The target is a SAM-dependent methyltransferase from Actinomycetes, possibly one domain of it: MGHRGSGPGRPSLIRAANVLRQYDEGEVAAVWRRLCARLAPDGLLVEGTCDEIGRRHVWVALGPEGPRTVTFATRLGSLERPSDLAERLPKALIHRNVPGEPVHAFLRDFDRAWAAASPYASLGARQRWIATARALAGEWPLTDGERRWRQGELTVRWDALRPSGP
The starting binder is a nanobody, with residues numbered sequentially along the chain: QVQLQESGGGLVQPGGSLRLSCAASGRIFRIYLMSWFRQAPGKEREFVAVASGSGGSTFYADSVQGRFTVSRDDAKNTVYLQMNSLKPEDTAVYYCAIFARSSGGIFETYWGQGTQVTVSA

The predicted pose of the binder on its target:
């Protein structure tokens, strides 16, 4: 696990890519708390899951106080629907893509907005993604904008997607 | 339940101008994008211009950039297309489209019936 130091023994960045797969969902919060306790006061933990060829990536960004955001990232040329990214949800969310959970509702909205944006596909997948993100920004607390959206990214506040219970 | 009504089409000489308008009505929760598309005989429908709601961002197809201007009147749920320096290749049926959420919570693109624009000597 890689990190950057910002003082004696307190890194400013910890990256945990594909390392929490072996944990049960119930263990993830404790692992996150332990890693976040090591951070400098302005430090960041990035914990996520990507596919083997880097096409799809979903991660949680956490500060010392806990999770802040979830980012969905994809190569736009290969995307059929946004819910294809559900396979890359981090451990905290991957088993919560079921009716009644916020991440499930979000991915359904994402797919519906993407489908409704199909007329903009003639401008390319990038413009369709941007149109989709604009619609979602009206209904979900997105924290990024068009510059990140054009790169195939979309970031949502953690509180909007977090599991509804233990 | 969402209805779109285009107006302003017609016959015009090359170099002329037309202004299209399109009013949306019905059970709309929120409009995200208001757009113009066009379809010439024997061709697929193509994008012309779009106006986003927040911030007033616009985007144009290369073929109309600098000649066409899209604008919105959000109070009237109306989009306009000012078409200047018209060319015969602009001849098409022009469709208004809105990307919106209905009051039932469904994202959808809604289409008007189209208005004919003919540019001919």
């Amino acid at each position: 696990m890689g990190h950057r130091g910002s003082g004696p023994g307190r890194p400013s960045l910890i990256r945990a890519a594909n390392v929490l797969r072996q944990y049960d969902e119930g263990e993830v919060a404790a692992v996150w708390r332990r890693l976040c306790a090591r951070l400098a006061p302005d430090g960041l933990l990035v914990e996520g899951t990507c596919d083997e060829i880097g096409r799809r990536h979903v991660w949680v960004a956490l500060g010392p106080e806990g999770p802040r955001t979830v980012t969905f990232a994809t190569r736009l040329g290969s995307l059929e629907r946004p819910s294809d990214l559900a396979e890359r949800l981090p451990k905290a969310l991957i088993h919560r893509n079921v009716p009644g959970e916020p991440v499930h509702a979000f991915l359904r909205d994402f797919d519906r907005a993407w489908a409704a944006a199909s007329p903009y596909a003639s401008l390319g997948a990038r413009q369709r993604w941007i149109a989709t993100a604009r619609a979602l920004a009206g209904e979900w607390p997105l924290t990024d904008g068009e510059r990140r959206w054009r790169q195939g990214e979309l970031t949502v506040r953690w509180d909007a997607l977090r599991p509804s219970g233990p | 339940q969402v209805q779109l009504q285009e107006s302003g089409g017609g016959l015009v000489q090359p170099g002329g101008s037309l202004r299209l308008s399109c009013a949306a009505s019905g059970r709309i929760f929120r409009i995200y994008l208001m757009s113009w598309f066009r379809q010439a005989p024997g061709k697929e429908r193509e994008f012309v211009a779009v106006a986003s709601g927040s911030g007033g961002s616009t985007f144009y197809a290369d073929s109309v950039q600098g000649r066409f201007t899209v604008s919105r009147d959000d109070a009237k749920n109306t989009v306009y297309l000012q078409m200047n320096s018209l060319k015969p290749e602009d001849t098409a049926v022009y469709y208004c489209a809105i990307f919106a959420r209905s009051s039932g919570g469904i994202f959808e693109t809604y289409w008007g019936q189209g208005t004919q624009v003919t540019v001919s000597a």
All structures and outcomes described here were computed by predictive models; none was measured in an experiment.

The first mutant carried F29S, a replacement in CDR1 of the binder, and was favored by the calculation. Binder Phe29 had made only marginal contact with target Glu139, and Ser29 made no lasting contact at all. Nearby, binder Arg30 gave up its salt bridge with Glu139 and rested against target Gly138 instead. A likely reason for the gain is that a large nonpolar ring earned little at this position, where a small polar side chain is easily accommodated. F29S was carried forward into the template.

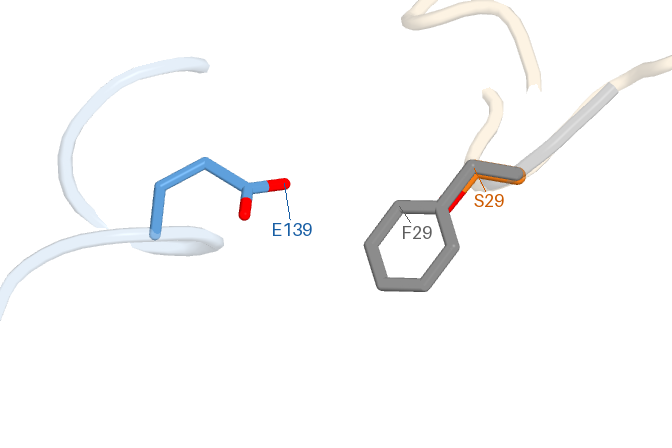
Close-up of F29S, with the old side chain in gray, the new one in orange and target Glu139 in blue. Each close-up shows one of several predicted models, with close polar atoms joined by dashes; the text goes by what most predictions agree on, which may be fewer bonds.

The next mutant combined G104S/E108A, both in CDR3, and came out ahead of the template in the prediction. Neither position changed its own contacts: residue 104 touched nothing on the target before or after, and residue 108 stayed at the margin of target Ala116. The differences appeared elsewhere on the binder. Arg30 regained its salt bridge with Glu139, Val50 came to lie against Tyr120, and the Ser57 side chain formed a hydrogen bond to Glu146. These added contacts may account for the gain, but the two replacements were not tested apart, so neither can be credited. Both joined the template.

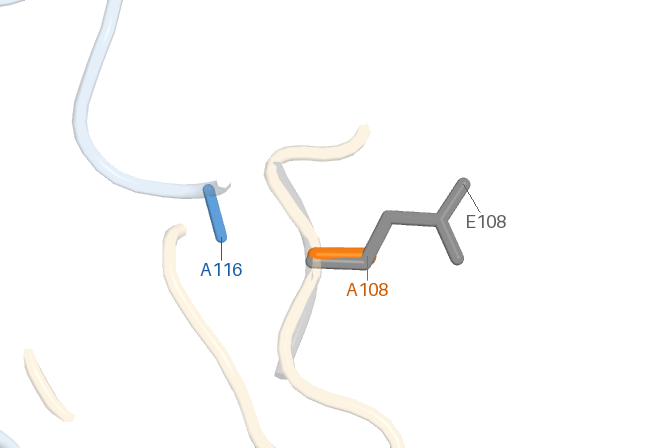
Close-up of E108A, with target Ala116 drawn.

F99L, also in CDR3, left predicted binding essentially unchanged. Phe99 sat among target residues Ala113, Ala116, Ala117, Ala131 and Ala135, a patch made entirely of alanines. Leu99 kept only Ala116 and Ala131, while binder Tyr32 gained contact with Gly138. Leucine is smaller than phenylalanine but still nonpolar, which probably explains why it was tolerated. The template kept Phe99.

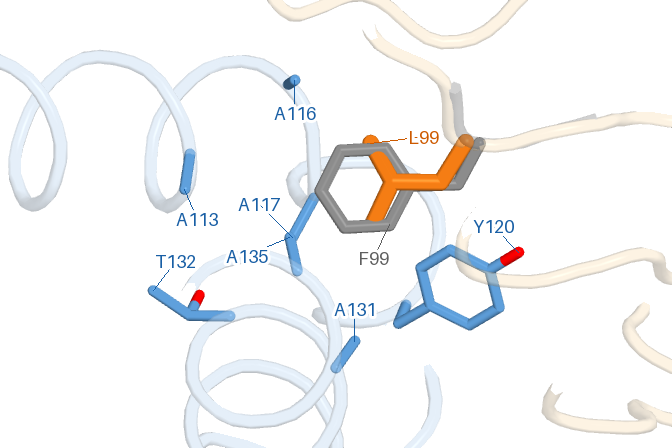
Close-up of F99L, with target residues including Ala113, Ala116, Ala117, Ala131 and Ala135 drawn.

S29D returned to the CDR1 position changed earlier, and computed binding went down sharply. Ser29 had no steady partner on the target, whereas Asp29 placed a negative charge close to the negative charge of Glu139. Arg30 lost its salt bridge with that same glutamate, Ser57 lost its hydrogen bond to Glu146, and Phe59 lost contact with Gln127. Repulsion between like charges is the probable cause. Ser29 stayed in the template.

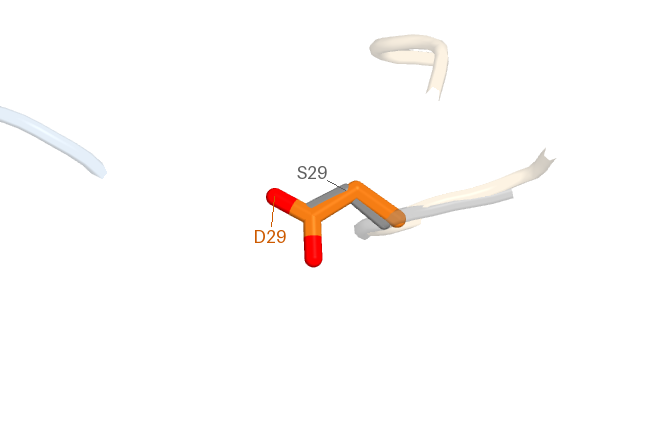
Close-up of S29D; no target residue is close enough to be drawn.

G105D, in CDR3, was predicted to boost binding. Neither Gly105 nor Asp105 touched the target, so any benefit had to be indirect. Around it, Tyr32 gained contact with Gly138 and Ile106 with Glu139, while Arg101 gave up its salt bridge with Asp109 but kept the one with Glu139. The contacts show a rearranged loop region without showing how the aspartate produced it. G105D was carried forward, giving a new template.

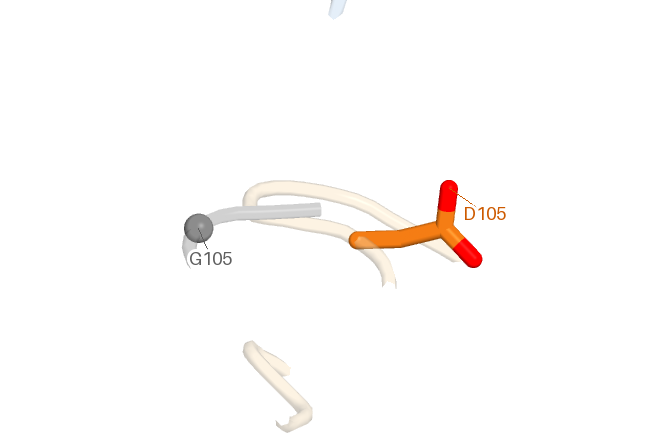
Close-up of G105D, with the old binder laid onto the new pose; no target residue is close enough to be drawn.

F99P revisited the CDR3 residue facing the alanine patch and was strongly disfavored by the calculation. Phe99 touched Ala113, Ala116, Ala117, Ala131 and Ala135; with Pro99, the model could not place the binder reliably, so no new contacts can be described. Proline is smaller than phenylalanine and also restricts the backbone, and either property could have contributed. Phe99 was retained.

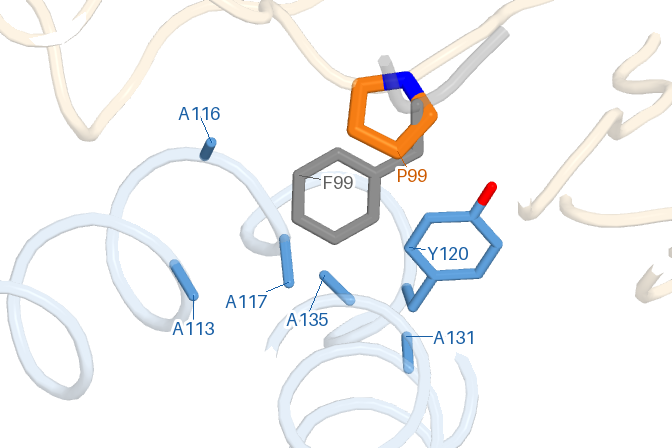
Close-up of F99P laid onto the earlier design's pose, with target residues including Ala113, Ala116, Ala117, Ala131 and Ala135 drawn.

Y32R, in CDR1, fell far behind the template in the prediction. Tyr32 lay against Ala135, Gly138 and Glu139 and formed a hydrogen bond to Glu139. Arg32 looked reasonable on paper: it made a salt bridge with Glu139, a hydrogen bond to the backbone of Ala135 and contact with Ala135 itself. Only the contact with Gly138 was missing, which hardly explains so large a drop. Tyr32 therefore remained, and the case shows that a favorable charge pair does not guarantee a better prediction.

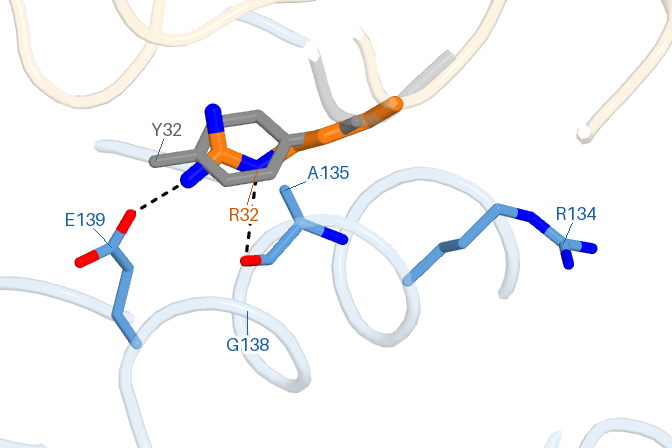
Close-up of Y32R, with target residues Arg134, Ala135, Gly138 and Glu139 drawn.

S57T/F59L, a pair in CDR2, gave no real change in predicted binding. Thr57 preserved the hydrogen bond to Glu146, as expected from a side chain that also carries a hydroxyl group. Leu59 kept contact with Gln127 but lost Leu123, and Tyr32 drew away from Gly138. Because the replacements were made together, a small gain from one could have hidden a small loss from the other. Neither was carried forward.

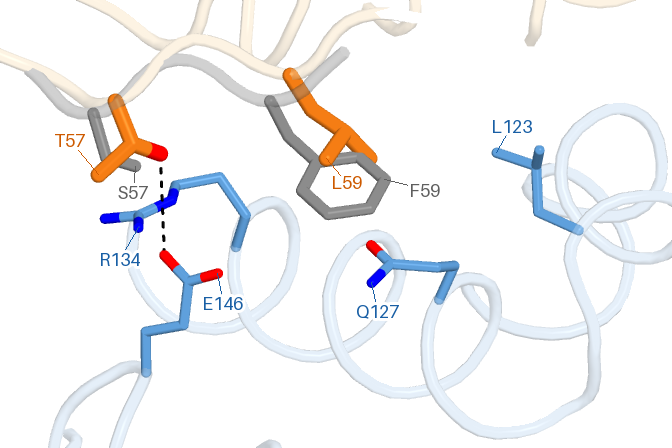
Close-up of F59L and S57T, with target residues Leu123, Gln127, Arg134 and Glu146 drawn.

F107H, in CDR3, reduced predicted binding by a wide margin. Phe107 was among the most connected residues of the template, touching Asp109, Arg112, Ala113, Ala135, Leu136 and Glu139. With His107 the model gave no trustworthy placement. Histidine is also aromatic, but it is more polar, which may suit the nonpolar part of this pocket poorly. Phe107 stayed.

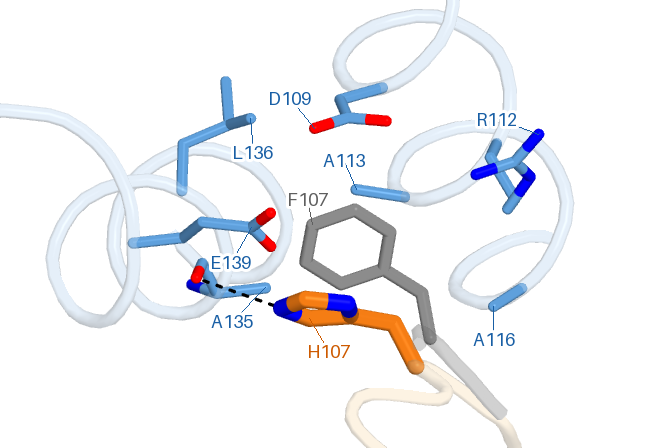
Close-up of F107H, with target residues including Asp109, Arg112, Ala113, Ala135, Leu136 and Glu139 drawn.

T109D, near the end of CDR3, was predicted to diminish binding severely. The Thr109 side chain had formed a hydrogen bond to the backbone of Ala116 and rested against Pro119. Asp109 on the binder could not be positioned with confidence. Since aspartate is close to threonine in size, its negative charge beside these nonpolar residues is the likelier problem. The template was left as it was.

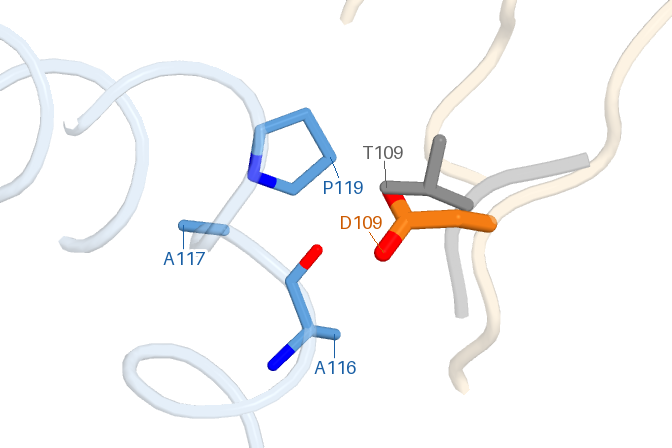
Close-up of T109D laid onto the earlier design's pose, with target residues Ala116, Ala117 and Pro119 drawn.

F99L/F107L changed both large CDR3 aromatics to leucine, and the mutant came out behind the template. Leu99 again kept only Ala116 and Ala131. Leu107 touched Arg112, Ala113, Ala116 and Ala135 but no longer reached Asp109, Leu136 or Glu139. The Arg30 salt bridge with Glu139 also disappeared, as did the contacts of Tyr32 with Gly138 and of Ile106 with Glu139. F99L alone had been neutral, so the loss came either from F107L or from the two acting together. Both phenylalanines were kept.

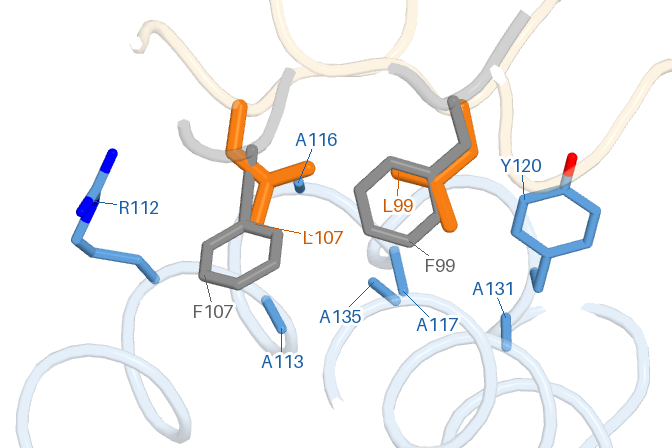
Close-up of F107L and F99L, with target residues including Arg112, Ala113, Ala116, Ala131 and Ala135 drawn.

T109I left computed binding where it was. Ile109 lost the hydrogen bond to the backbone of Ala116 but maintained contact with Pro119 and added Tyr120. The extra nonpolar contact plausibly offset the lost hydrogen bond. With no improvement predicted, Thr109 was retained.

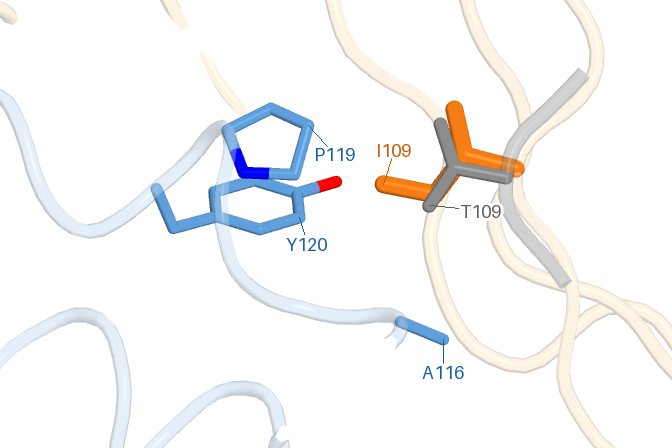
Close-up of T109I, with target residues Ala116, Pro119 and Tyr120 drawn.

F59P/F107Y joined a CDR2 replacement to one in CDR3, and predicted binding was reduced. Pro59 lost Leu123 and kept only a slight touch on Gln127. Tyr107 gained a hydrogen bond to Asp109 and still met Asp109, Arg112, Ala113 and Ala135, but not Leu136 or Glu139. Ser57 gained a hydrogen bond to Glu146 through its backbone, whereas Tyr32 lost contact with Gly138 and Glu139, and Phe47 with Tyr120. The lost contacts outnumber the gains, but the share due to each replacement is unknown. Neither entered the template.

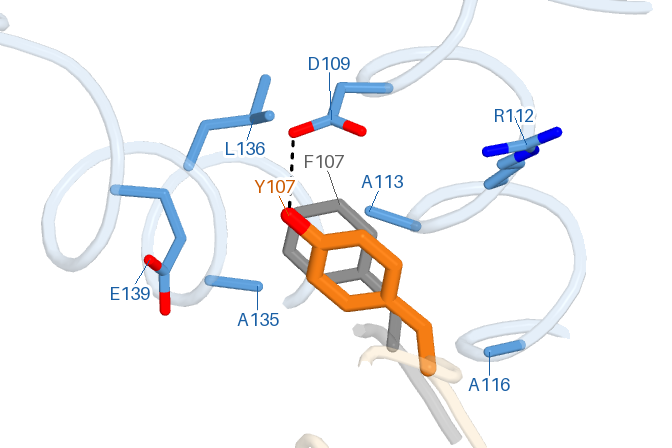
Close-up of F107Y, with target residues including Asp109, Arg112, Ala113, Ala135, Leu136 and Glu139 drawn.

S35K, in CDR1, was disfavored by the calculation. Ser35 had lain against Tyr120 and formed a hydrogen bond to it. Lys35 instead touched Gly100 and made a hydrogen bond to its backbone, in a pose that differed from the template's. The long, charged lysine probably could not fit where the small serine had been. Ser35 was kept.

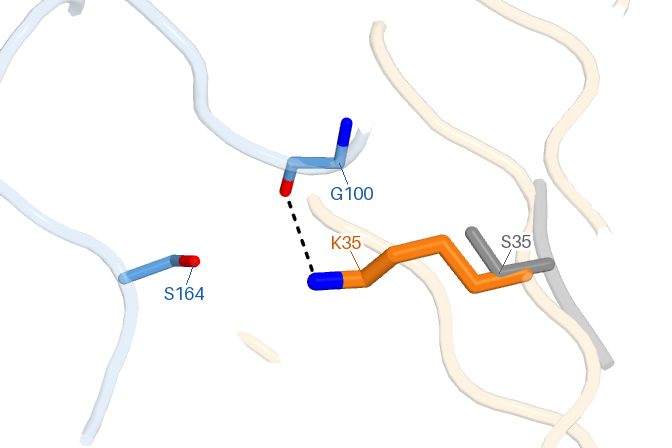
Close-up of S35K, with the old binder laid onto the new pose and target residues Gly100 and Ser164 drawn.

F59W/A108H paired CDR2 with CDR3, and computed binding went down. Trp59 exchanged Leu123 for Ile130 and Glu146 while holding on to Gln127, and His108, like Ala108, made only slight contact with Ala116. Tyr32 lost Gly138. Trp59 thus had more neighbors than Phe59, so its contacts do not explain the decline, and the pair cannot be separated. The template did not change.

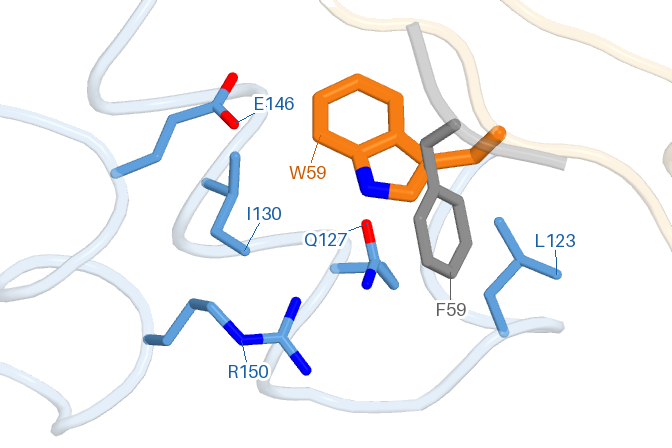
Close-up of F59W, with target residues Leu123, Gln127, Ile130, Glu146 and Arg150 drawn.

R101I, in CDR3, was predicted to weaken binding. Arg101 had both touched Glu139 and formed a salt bridge with it; Ile101 kept the touch but, being uncharged, could not keep the salt bridge. Contacts of Tyr32 with Gly138 and of Phe47 with Tyr120 were lost too, along with the Ser57 hydrogen bond to Glu146. Losing the charge pair is the simplest explanation. Arg101 remained.

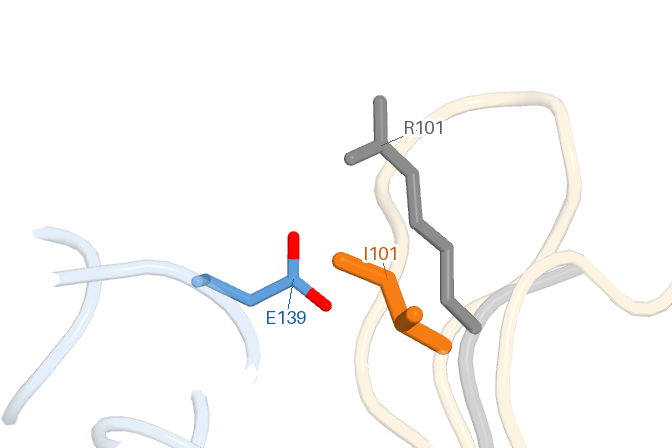
Close-up of R101I, with target residue Glu139 drawn.

Y32L/F107K altered CDR1 and CDR3 together and was heavily disfavored in the prediction. The template's Tyr32 met Ala135, Gly138 and Glu139, and its Phe107 filled the pocket from Asp109 to Glu139. Neither Leu32 nor Lys107 received a dependable placement. Two well-connected aromatics were lost at once, which may account for the size of the drop, though not for how it divides between them. Both were retained.

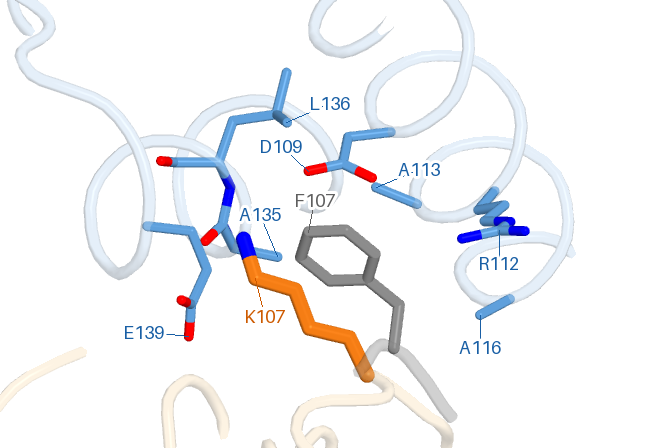
Close-up of F107K laid onto the earlier design's pose, with target residues including Asp109, Arg112, Ala113, Ala135, Leu136 and Glu139 drawn.

I106F, in CDR3, came out behind the template in the prediction. Ile106 rested against Glu139, whereas Phe106 lay against Asp109. One acidic neighbor was exchanged for another, so the contacts offer no clear reason for the loss. Ile106 was kept.

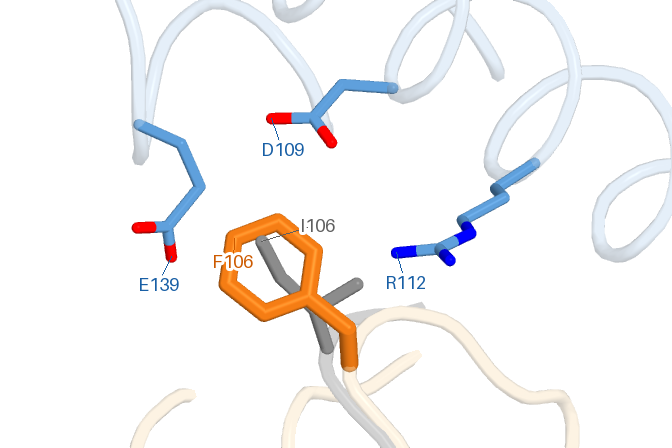
Close-up of I106F, with target residues Asp109, Arg112 and Glu139 drawn.

The best design overall was therefore the template carrying F29S, G104S, E108A and G105D, with predicted binding far better than that of the starting nanobody: QVQLQESGGGLVQPGGSLRLSCAASGRISRIYLMSWFRQAPGKEREFVAVASGSGGSTFYADSVQGRFTVSRDDAKNTVYLQMNSLKPEDTAVYYCAIFARSSSDIFATYWGQGTQVTVSA

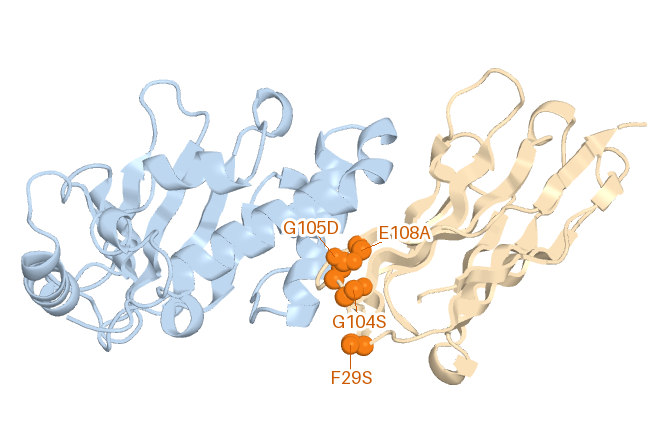
The whole final complex, with the target in pale blue, the binder in pale orange and the side chains that differ from the start as orange spheres.

For this target, the predictions favored a binder with a nonpolar, largely aromatic core and a few well-placed polar contacts around it. Binder Phe99 and Phe107 carried much of the interface, over the alanine patch and the adjoining pocket. Position 99 accepted leucine but not proline. Position 107 favored phenylalanine: histidine alone was strongly disfavored, while leucine, tyrosine and lysine appeared only in losing combinations, so the evidence against those three is weaker.

Around Glu139, the predictions favored arginine at binder position 101 and tyrosine at 32, where arginine failed despite its salt bridge. Arg30 also paired with this glutamate in the best design, but was never varied. Position 29 favored a small, uncharged side chain, and an acid there is best avoided. Beside Tyr120, position 35 favored serine over lysine. Position 109 tolerated threonine or isoleucine, but not aspartate, and 106 favored isoleucine over phenylalanine.

In CDR2, a hydroxyl side chain at position 57 could reach Glu146, and a nonpolar one at 59 met Leu123 or Gln127; changes at 59 were always tested with others, so its preference remains uncertain. Finally, the gains that came with changes at 104, 105 and 108 suggest that residues with little or no target contact also deserve attention, even when the contacts cannot say why.